User: What is the target, and where does the binder sit?

Advisor: The target is an ester cyclase from a candidate division KSB1 bacterium, possibly just one domain of it. A nanobody is modelled against a site of helices, loops and a little strand, where hydrophobic side chains lie beside polar ones. All structures and binding outcomes here are computed, not measured.

User: Here is the target sequence: MFEDNKALIRQYLAALSGKDKPESIVNIYVSDEKLRQHIKQFESAFPRYKLTLDDMIAEGNKVAVRATWHGIHKGEFMGIQPTSKQVALTGILIYRIVNGRIVDHWMSFDNLELMRQFGVIPDD

And the starting nanobody: EVQLQASGGGLVQAGGSLRLSCAASRSISDLIIMGWYRQAPGKQRELVASIYIDGTTKYPDSVKGRFAISRDNAENTVYLQMNSLKPEDTAVYYCNTMTQDLFIFWGQGTQVTVSS

Structure prediction before any mutation:
């Protein structure tokens, strides 16, 4: 059971990380509408963005992932014009899986660091 | 999840002022960024003001010096003060935010019409 859910997350990342993310492919793995919209919005600003799996644990119908997100800022994002900067953030994601699909999703990344890497908030 | 309600639009003469409000369904004190956008017919949606958690504000040149964004954490509301309005400011105005979970939420638009 845990290994099936881990395998799903590996398949999901292999299908999308570093690649175009058409809705038809996203919808195979994701039924959570908030996550679908997140993927669409971030792909628009960071074409073919990558989520590298650093660690993964599973319990019940949840999979927790320690990951590194990578993108190149090529599109407008929250009003910030493209900077062409490479951005990398580490963080934690938790997926809830039912019937082979991600039905809920939580993530925690250093959002202040994202803004610093854009150059819109001063460095520490 | 954040629900945003934009209001305060209307008809105003050129040179006049309006204040838009964006009321949030939850506390805004931990939101990293909130923004105001506008979309005129046949044009793409564009940013007109943003405010960051540290109080930093940003404006494009087209509105700098005329528009001011502010927030009131006690009222869970972000404001856009628009002064010296021009007919080219006519648009539907929207607010948005990104939560700490990196989810982006948009409010419904409010129409601003500036007559010459």
């Amino acid at each position: 059971m845990f290994e099936d859910n881990k395998a799903l997350i590996r398949q999901y990342l292999a299908a999308l990380s570093g690649k175009d993310k058409p809705e038809s492919i996203v919808n195979i793995y994701v039924s959570d509408e908030k996550l679908r919209q997140h993927i669409k919005q971030f792909e628009s600003a960071f074409p073919r963005y990558k989520l590298t799996l650093d660690d993964m644990i599973a319990e019940g119908n949840k999979v927790a992932v320690r990951a590194t997100w990578h993108g190149i800022h090529k599109g407008e994002f929250m009003g910030i014009q493209p900077t062409s900067k490479q951005v990398a953030l580490t963080g934690i994601l938790i997926y809830r899986i039912v019937n082979g699909r991600i039905v809920d999703h939580w993530m925690s990344f250093d959002n202040l660091e994202l803004m610093r890497q854009f150059g819109v908030i001063p460095d520490d | 999840e954040v629900q945003l309600q934009a209001s305060g639009g209307g008809l105003v003469q050129a040179g006049g002022s309006l204040r838009l409000s964006c009321a949030a369904s939850r506390s805004i004190s931990d939101l990293i960024i909130m923004g105001w956008y506008r979309q005129a017919p046949g044009k793409q949606r564009e940013l007109v003001a943003s405010i960051y958690i540290d109080g930093t504000t940003k404006y494009p040149d087209s509105v700098k010096g005329r528009f001011a964004i502010s927030r009131d954490n006690a009222e869970n509301t972000v404001y856009l003060q628009m002064n010296s309005l021009k007919p080219e400011d006519t648009a539907v105005y929207y607010c948005n935010t990104m939560t700490q979970d990196l989810f982006i939420f948009w409010g419904q638009g409010t129409q601003v019409t500036v007559s010459s």

Numbering runs sequentially along each chain. With the starting design as the incumbent, what does the nanobody mutation Phe103→Lys do?

Advisor: Predicted affinity decreases sharply. Phe103, in CDR3, rests against the target's Lys34, His38 and His105, whereas the variant has no reliable pose. Lysine probably fails because it trades a hydrophobic surface for a positive charge near another lysine.

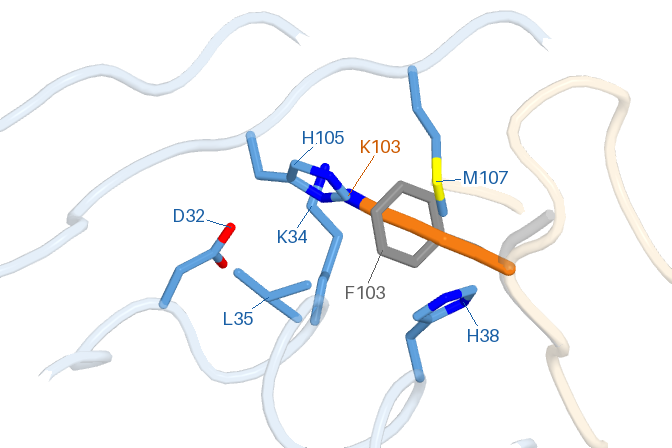
Phe103→Lys overlaid on the earlier pose near target Lys34, His38 and His105, with the old side chain gray, the new orange and the target blue. Each close-up shows one of several predicted models, with close polar atoms joined by dashes; the text counts only contacts that most of the models share.

User: What about Lys58→Tyr?

Advisor: The predicted effect is negative. This CDR2 lysine lies against target Val120, and with tyrosine the placement becomes uncertain. A rigid ring may fit less easily than a flexible chain.

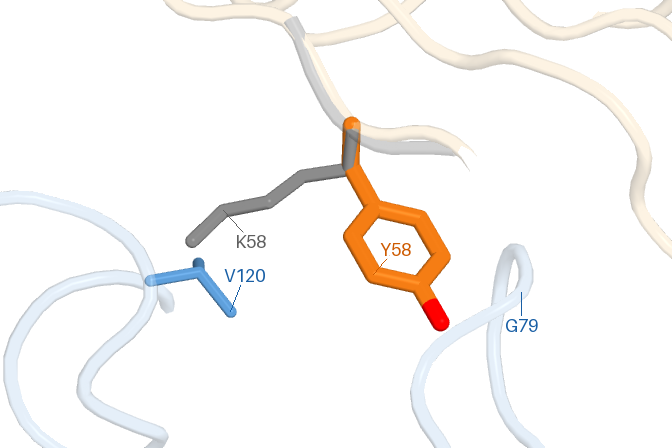
Lys58→Tyr overlaid on the earlier pose beside target Gly79 and Val120.

User: And Asp54→Glu + Leu102→Ile?

Advisor: The pair is expected to reduce affinity. In CDR2, Glu54 reaches target Ile121, which aspartate only grazes. In CDR3, Ile102 keeps the backbone hydrogen bond to target His38 and touches Phe42 and Phe109, but loses leucine's packing against His38 and Met107. Earlier branching may fit worse, though neither mutation is isolated.

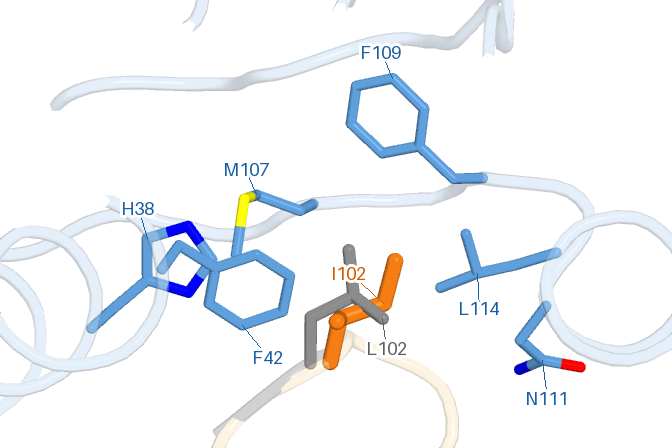
Leu102→Ile among target His38, Phe42, Met107 and Phe109.

User: How does Met98→Phe fare?

Advisor: By the model, it is far less likely to bind. Met98 in CDR3 nestles against target Phe77 and Met78, and no dependable pose emerges with phenylalanine. The ring may be too bulky for that space.

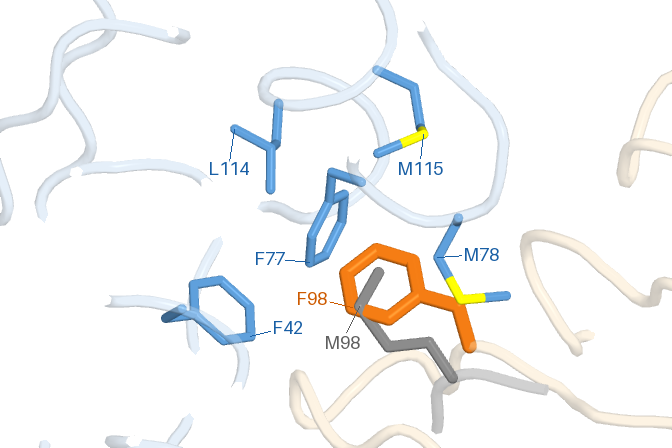
Met98→Phe near target Phe42, Phe77 and Met78.

User: What happens with Ile104→Leu?

Advisor: This is predicted to be strongly deleterious. Ile104 in CDR3 contacts target Gln41, Phe77 and Met78, while the leucine variant has no settled pose. The two are isomers, so shape or backbone preference presumably matters.

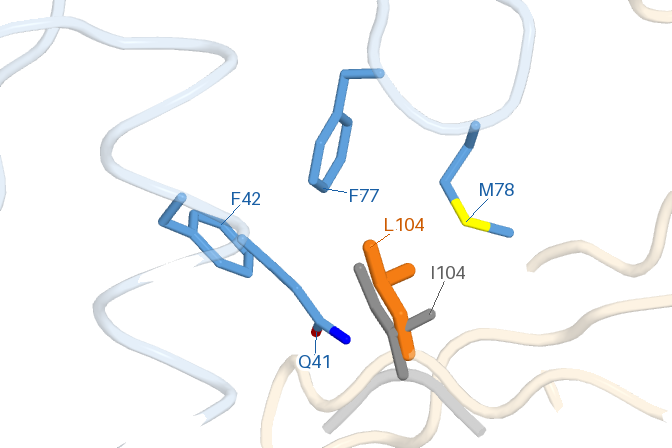
Ile104→Leu near target Gln41, Phe77 and Met78.

User: And Asp54→Phe?

Advisor: Predicted affinity increases, and this variant becomes the incumbent. Aspartate merely brushes target Ile121 and Pro122, but phenylalanine packs against both and Leu112. A ring likely suits this nonpolar patch better than a charge. Nearby, the binder's Tyr52 exchanges contacts with target Met115 and Ile121 for Ile80 and a hydrogen bond to the Met78 backbone.

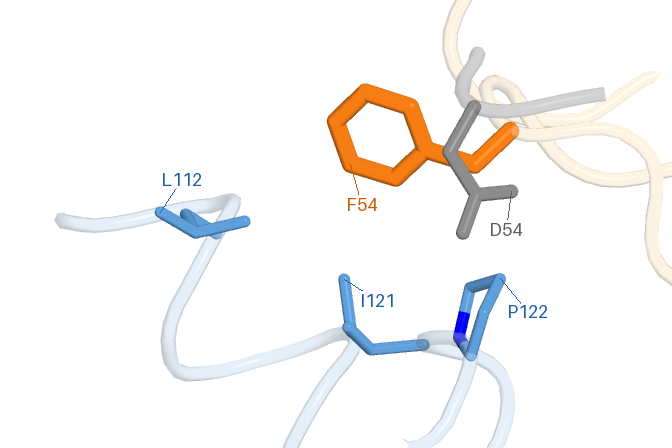
Asp54→Phe beside target Leu112, Ile121 and Pro122.

User: What about Met98→Val + Phe103→Leu?

Advisor: The predicted effect is strongly negative, with no trustworthy pose. Valine may be too short to replace methionine against target Phe77 and Met78, and leucine offers less surface toward Lys34, His38, His105 and Met107. This variant cannot separate the two effects.

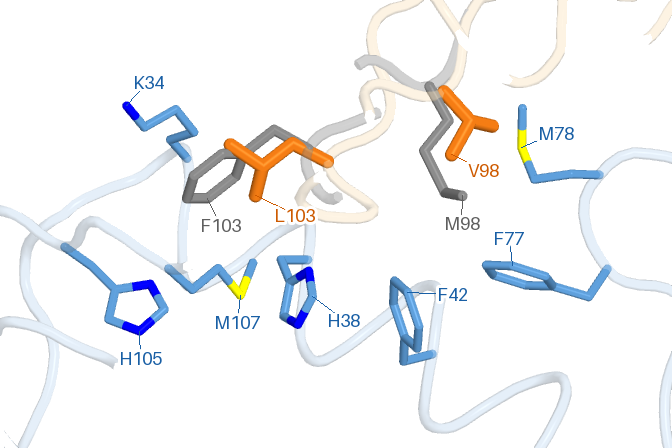
Met98→Val + Phe103→Leu overlaid on the earlier pose near target Lys34, His38, Phe77 and Met78.

User: How does Tyr52→Lys do?

Advisor: It is expected to reduce affinity greatly. This CDR2 tyrosine hydrogen-bonds to the backbone of target Met78 and Gly79 and lies against Ile80 and Val120. The lysine variant cannot be placed reliably, perhaps because it puts a charge among nonpolar side chains.

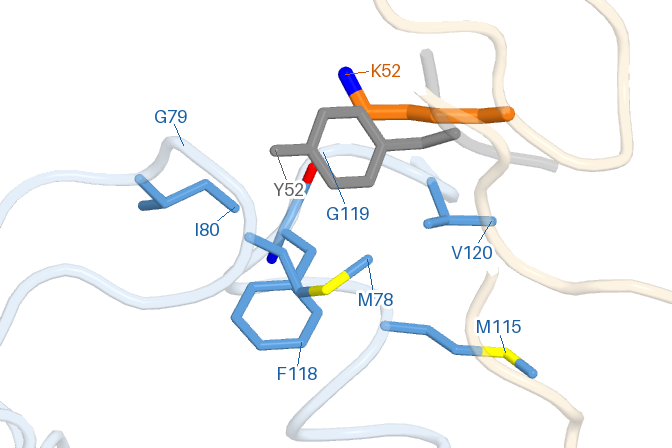
Tyr52→Lys near target Met78, Gly79, Ile80 and Val120.

User: And Ile33→Leu + Asp101→Tyr?

Advisor: Predicted affinity decreases steeply. Ile33 in CDR1 contacts target Met78 and Met115, while Asp101 in CDR3 hardly reaches Met107. The variant has no clear pose, so contacts cannot show which mutation is responsible.

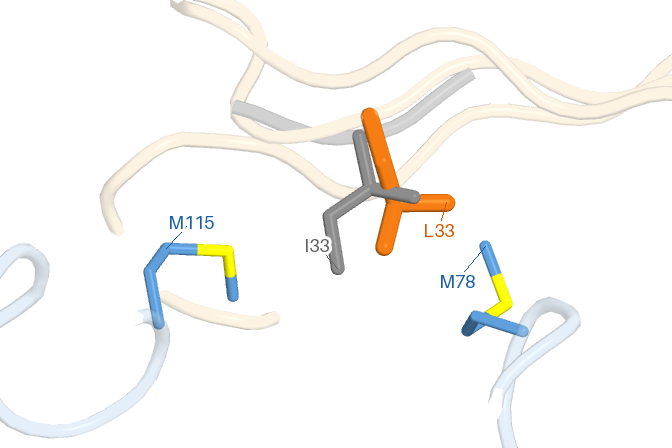
Ile33→Leu beside target Met78 and Met115.

User: What about Ile33→Gly + Thr99→Pro?

Advisor: Together they are predicted to be deleterious. Glycine gives up the packing on target Met78 and Met115, and proline, replacing a CDR3 threonine with no stable contact, only skims Met78. The binder's Thr56 also loses its hydrogen bond to the target's Val120 backbone. Lost packing or a stiffened loop could each contribute.

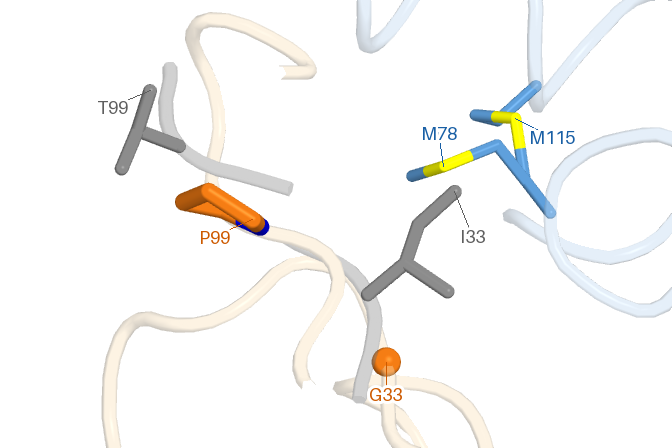
Ile33→Gly + Thr99→Pro near target Met78 and Met115.

User: And Ile32→Asp + Phe103→Trp?

Advisor: The model finds this variant much less likely to bind and gives it no firm pose. Aspartate puts a charge where CDR1's Ile32 touches target Asn111, and tryptophan may crowd the space by target Lys34 and His38. Either could be the cause.

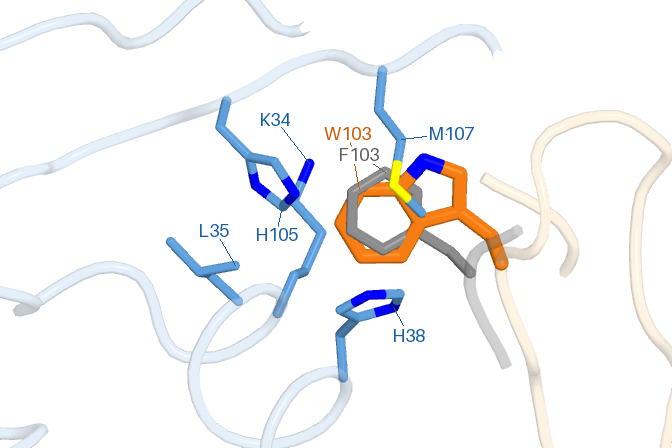
Phe103→Trp among target Lys34, His38, His105 and Met107.

User: What does Ile32→Leu do?

Advisor: The predicted effect is positive, making this the incumbent, with Phe54 retained. Leucine touches target Asn111 just as isoleucine does, but the binder's Gln100 gains a hydrogen bond to that asparagine. Leucine's shape may let the neighboring loop settle more favorably.

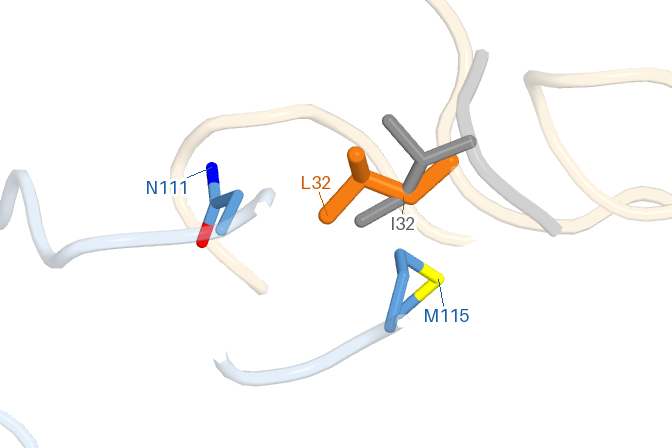
Ile32→Leu beside target Asn111 and Met115.

User: And Leu32→Val?

Advisor: Predicted affinity decreases. Valine keeps target Asn111 and adds Met115, yet the binder loses that Gln100 hydrogen bond and Met98's contact with target Met78. Like isoleucine, valine branches next to the backbone, which seems less suitable here.

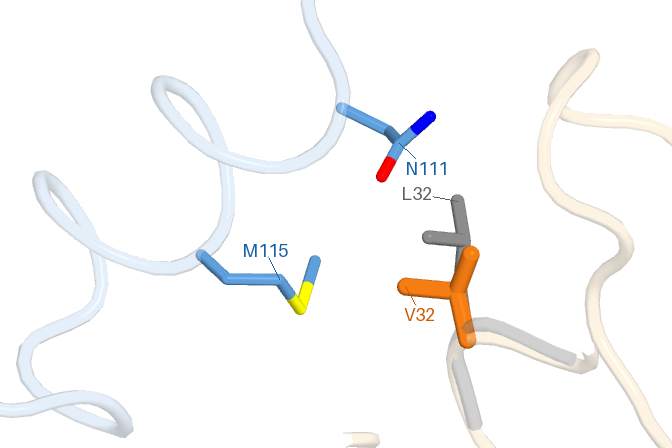
Leu32→Val beside target Asn111 and Met115.

User: How about Ile33→Tyr + Phe103→Leu?

Advisor: This pair is expected to enhance affinity, and the variant becomes the incumbent. Tyr33 keeps isoleucine's contact with target Met78 and adds packing and a backbone hydrogen bond at Gly79. Leu103 holds target Lys34 and His38 but lets go of Met107. The new hydrogen bond plausibly helps, although credit cannot be divided. Leucine's acceptance here casts suspicion on Val98 in the earlier pairing.

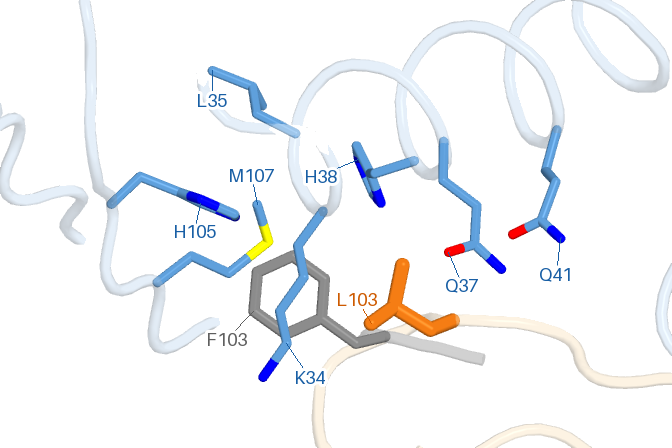
Phe103→Leu near target Lys34, His38 and Met107.

User: What happens with Tyr52→Arg?

Advisor: It is predicted to be highly deleterious, and the pose becomes uncertain. In the incumbent, Tyr52 hydrogen-bonds to the target's Met78 backbone and packs against Met78, Met115 and Val120. As with lysine, a positive charge seems a poor substitute for the ring.

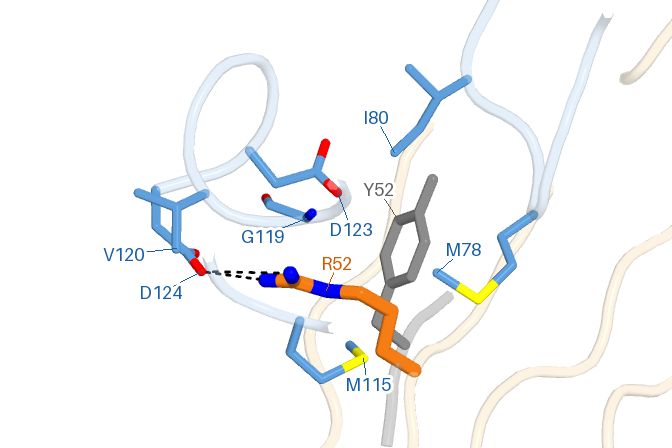
Tyr52→Arg near target Met78, Met115 and Val120.

User: And Leu102→Lys?

Advisor: Predicted affinity decreases greatly. Lysine still touches target Phe42, reaches Leu114 and hydrogen-bonds to Asn111, but the backbone bond to His38 disappears. The new contacts probably cannot repay that loss and the cost of a charge in hydrophobic surroundings.

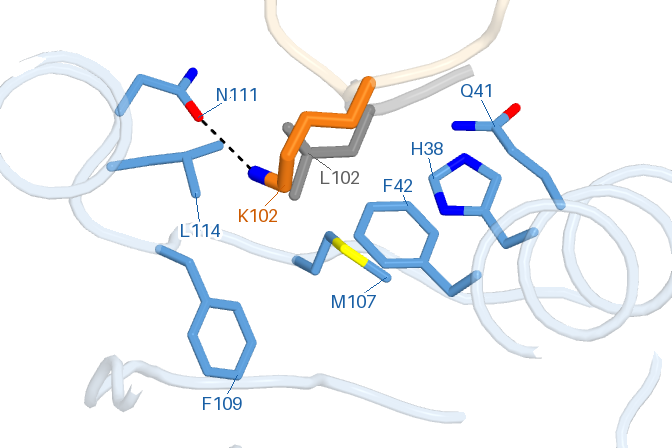
Leu102→Lys among target His38, Phe42, Asn111 and Leu114.

User: What about Lys58→Arg?

Advisor: The mutation is predicted to be neutral, so the incumbent stays. Arginine trades lysine's packing on target Val120 for a hydrogen bond to the Gly119 backbone, apparently an even exchange between two long, positive side chains.

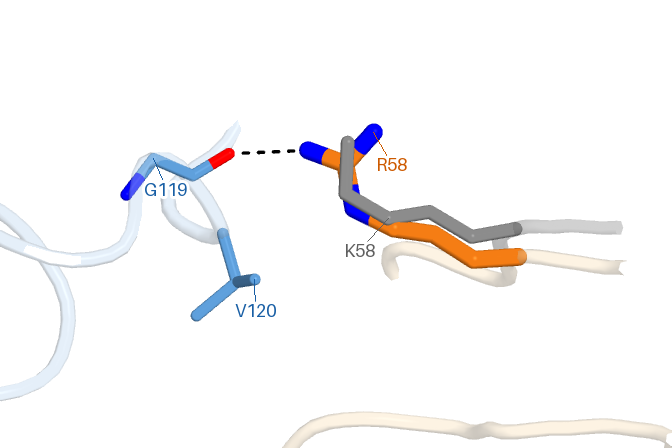
Lys58→Arg beside target Gly119 and Val120.

User: Which design is best overall?

Advisor: The one carrying Ile32→Leu + Ile33→Tyr + Asp54→Phe + Phe103→Leu. Its predicted affinity is far higher than the starting design's, and its interface is modelled with confidence.

Its sequence is: EVQLQASGGGLVQAGGSLRLSCAASRSISDLLYMGWYRQAPGKQRELVASIYIFGTTKYPDSVKGRFAISRDNAENTVYLQMNSLKPEDTAVYYCNTMTQDLLIFWGQGTQVTVSS

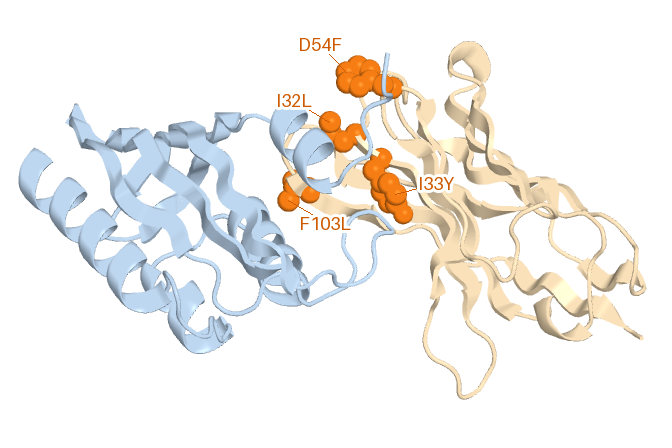
The final complex, with the target pale blue, the binder pale orange and side chains that differ from the start as orange spheres.

User: What does this target want from a binder?

Advisor: The predictions favor hydrophobic packing supported by hydrogen bonds to the target's backbone. In CDR2, that means Phe54 over target Leu112, Ile121 and Pro122, Tyr52 against target Met78, Met115 and Val120, and lysine or arginine at 58. In CDR1, they favor Leu32 beside target Asn111 and, at least when paired with Leu103, Tyr33 at target Gly79.

In CDR3, the preferred residues are Met98 against target Phe77 and Met78, Gln100 bonded to target Asn111, Leu102 at target His38 and Phe42, leucine or phenylalanine at 103, and Ile104 by target Gln41.

The predictions argue against positive charges at binder positions 52, 102 and 103, and against the rings tried at 58 and 98. Even conservative swaps need care, since leucine is favored over isoleucine at 32 and the reverse holds at 104.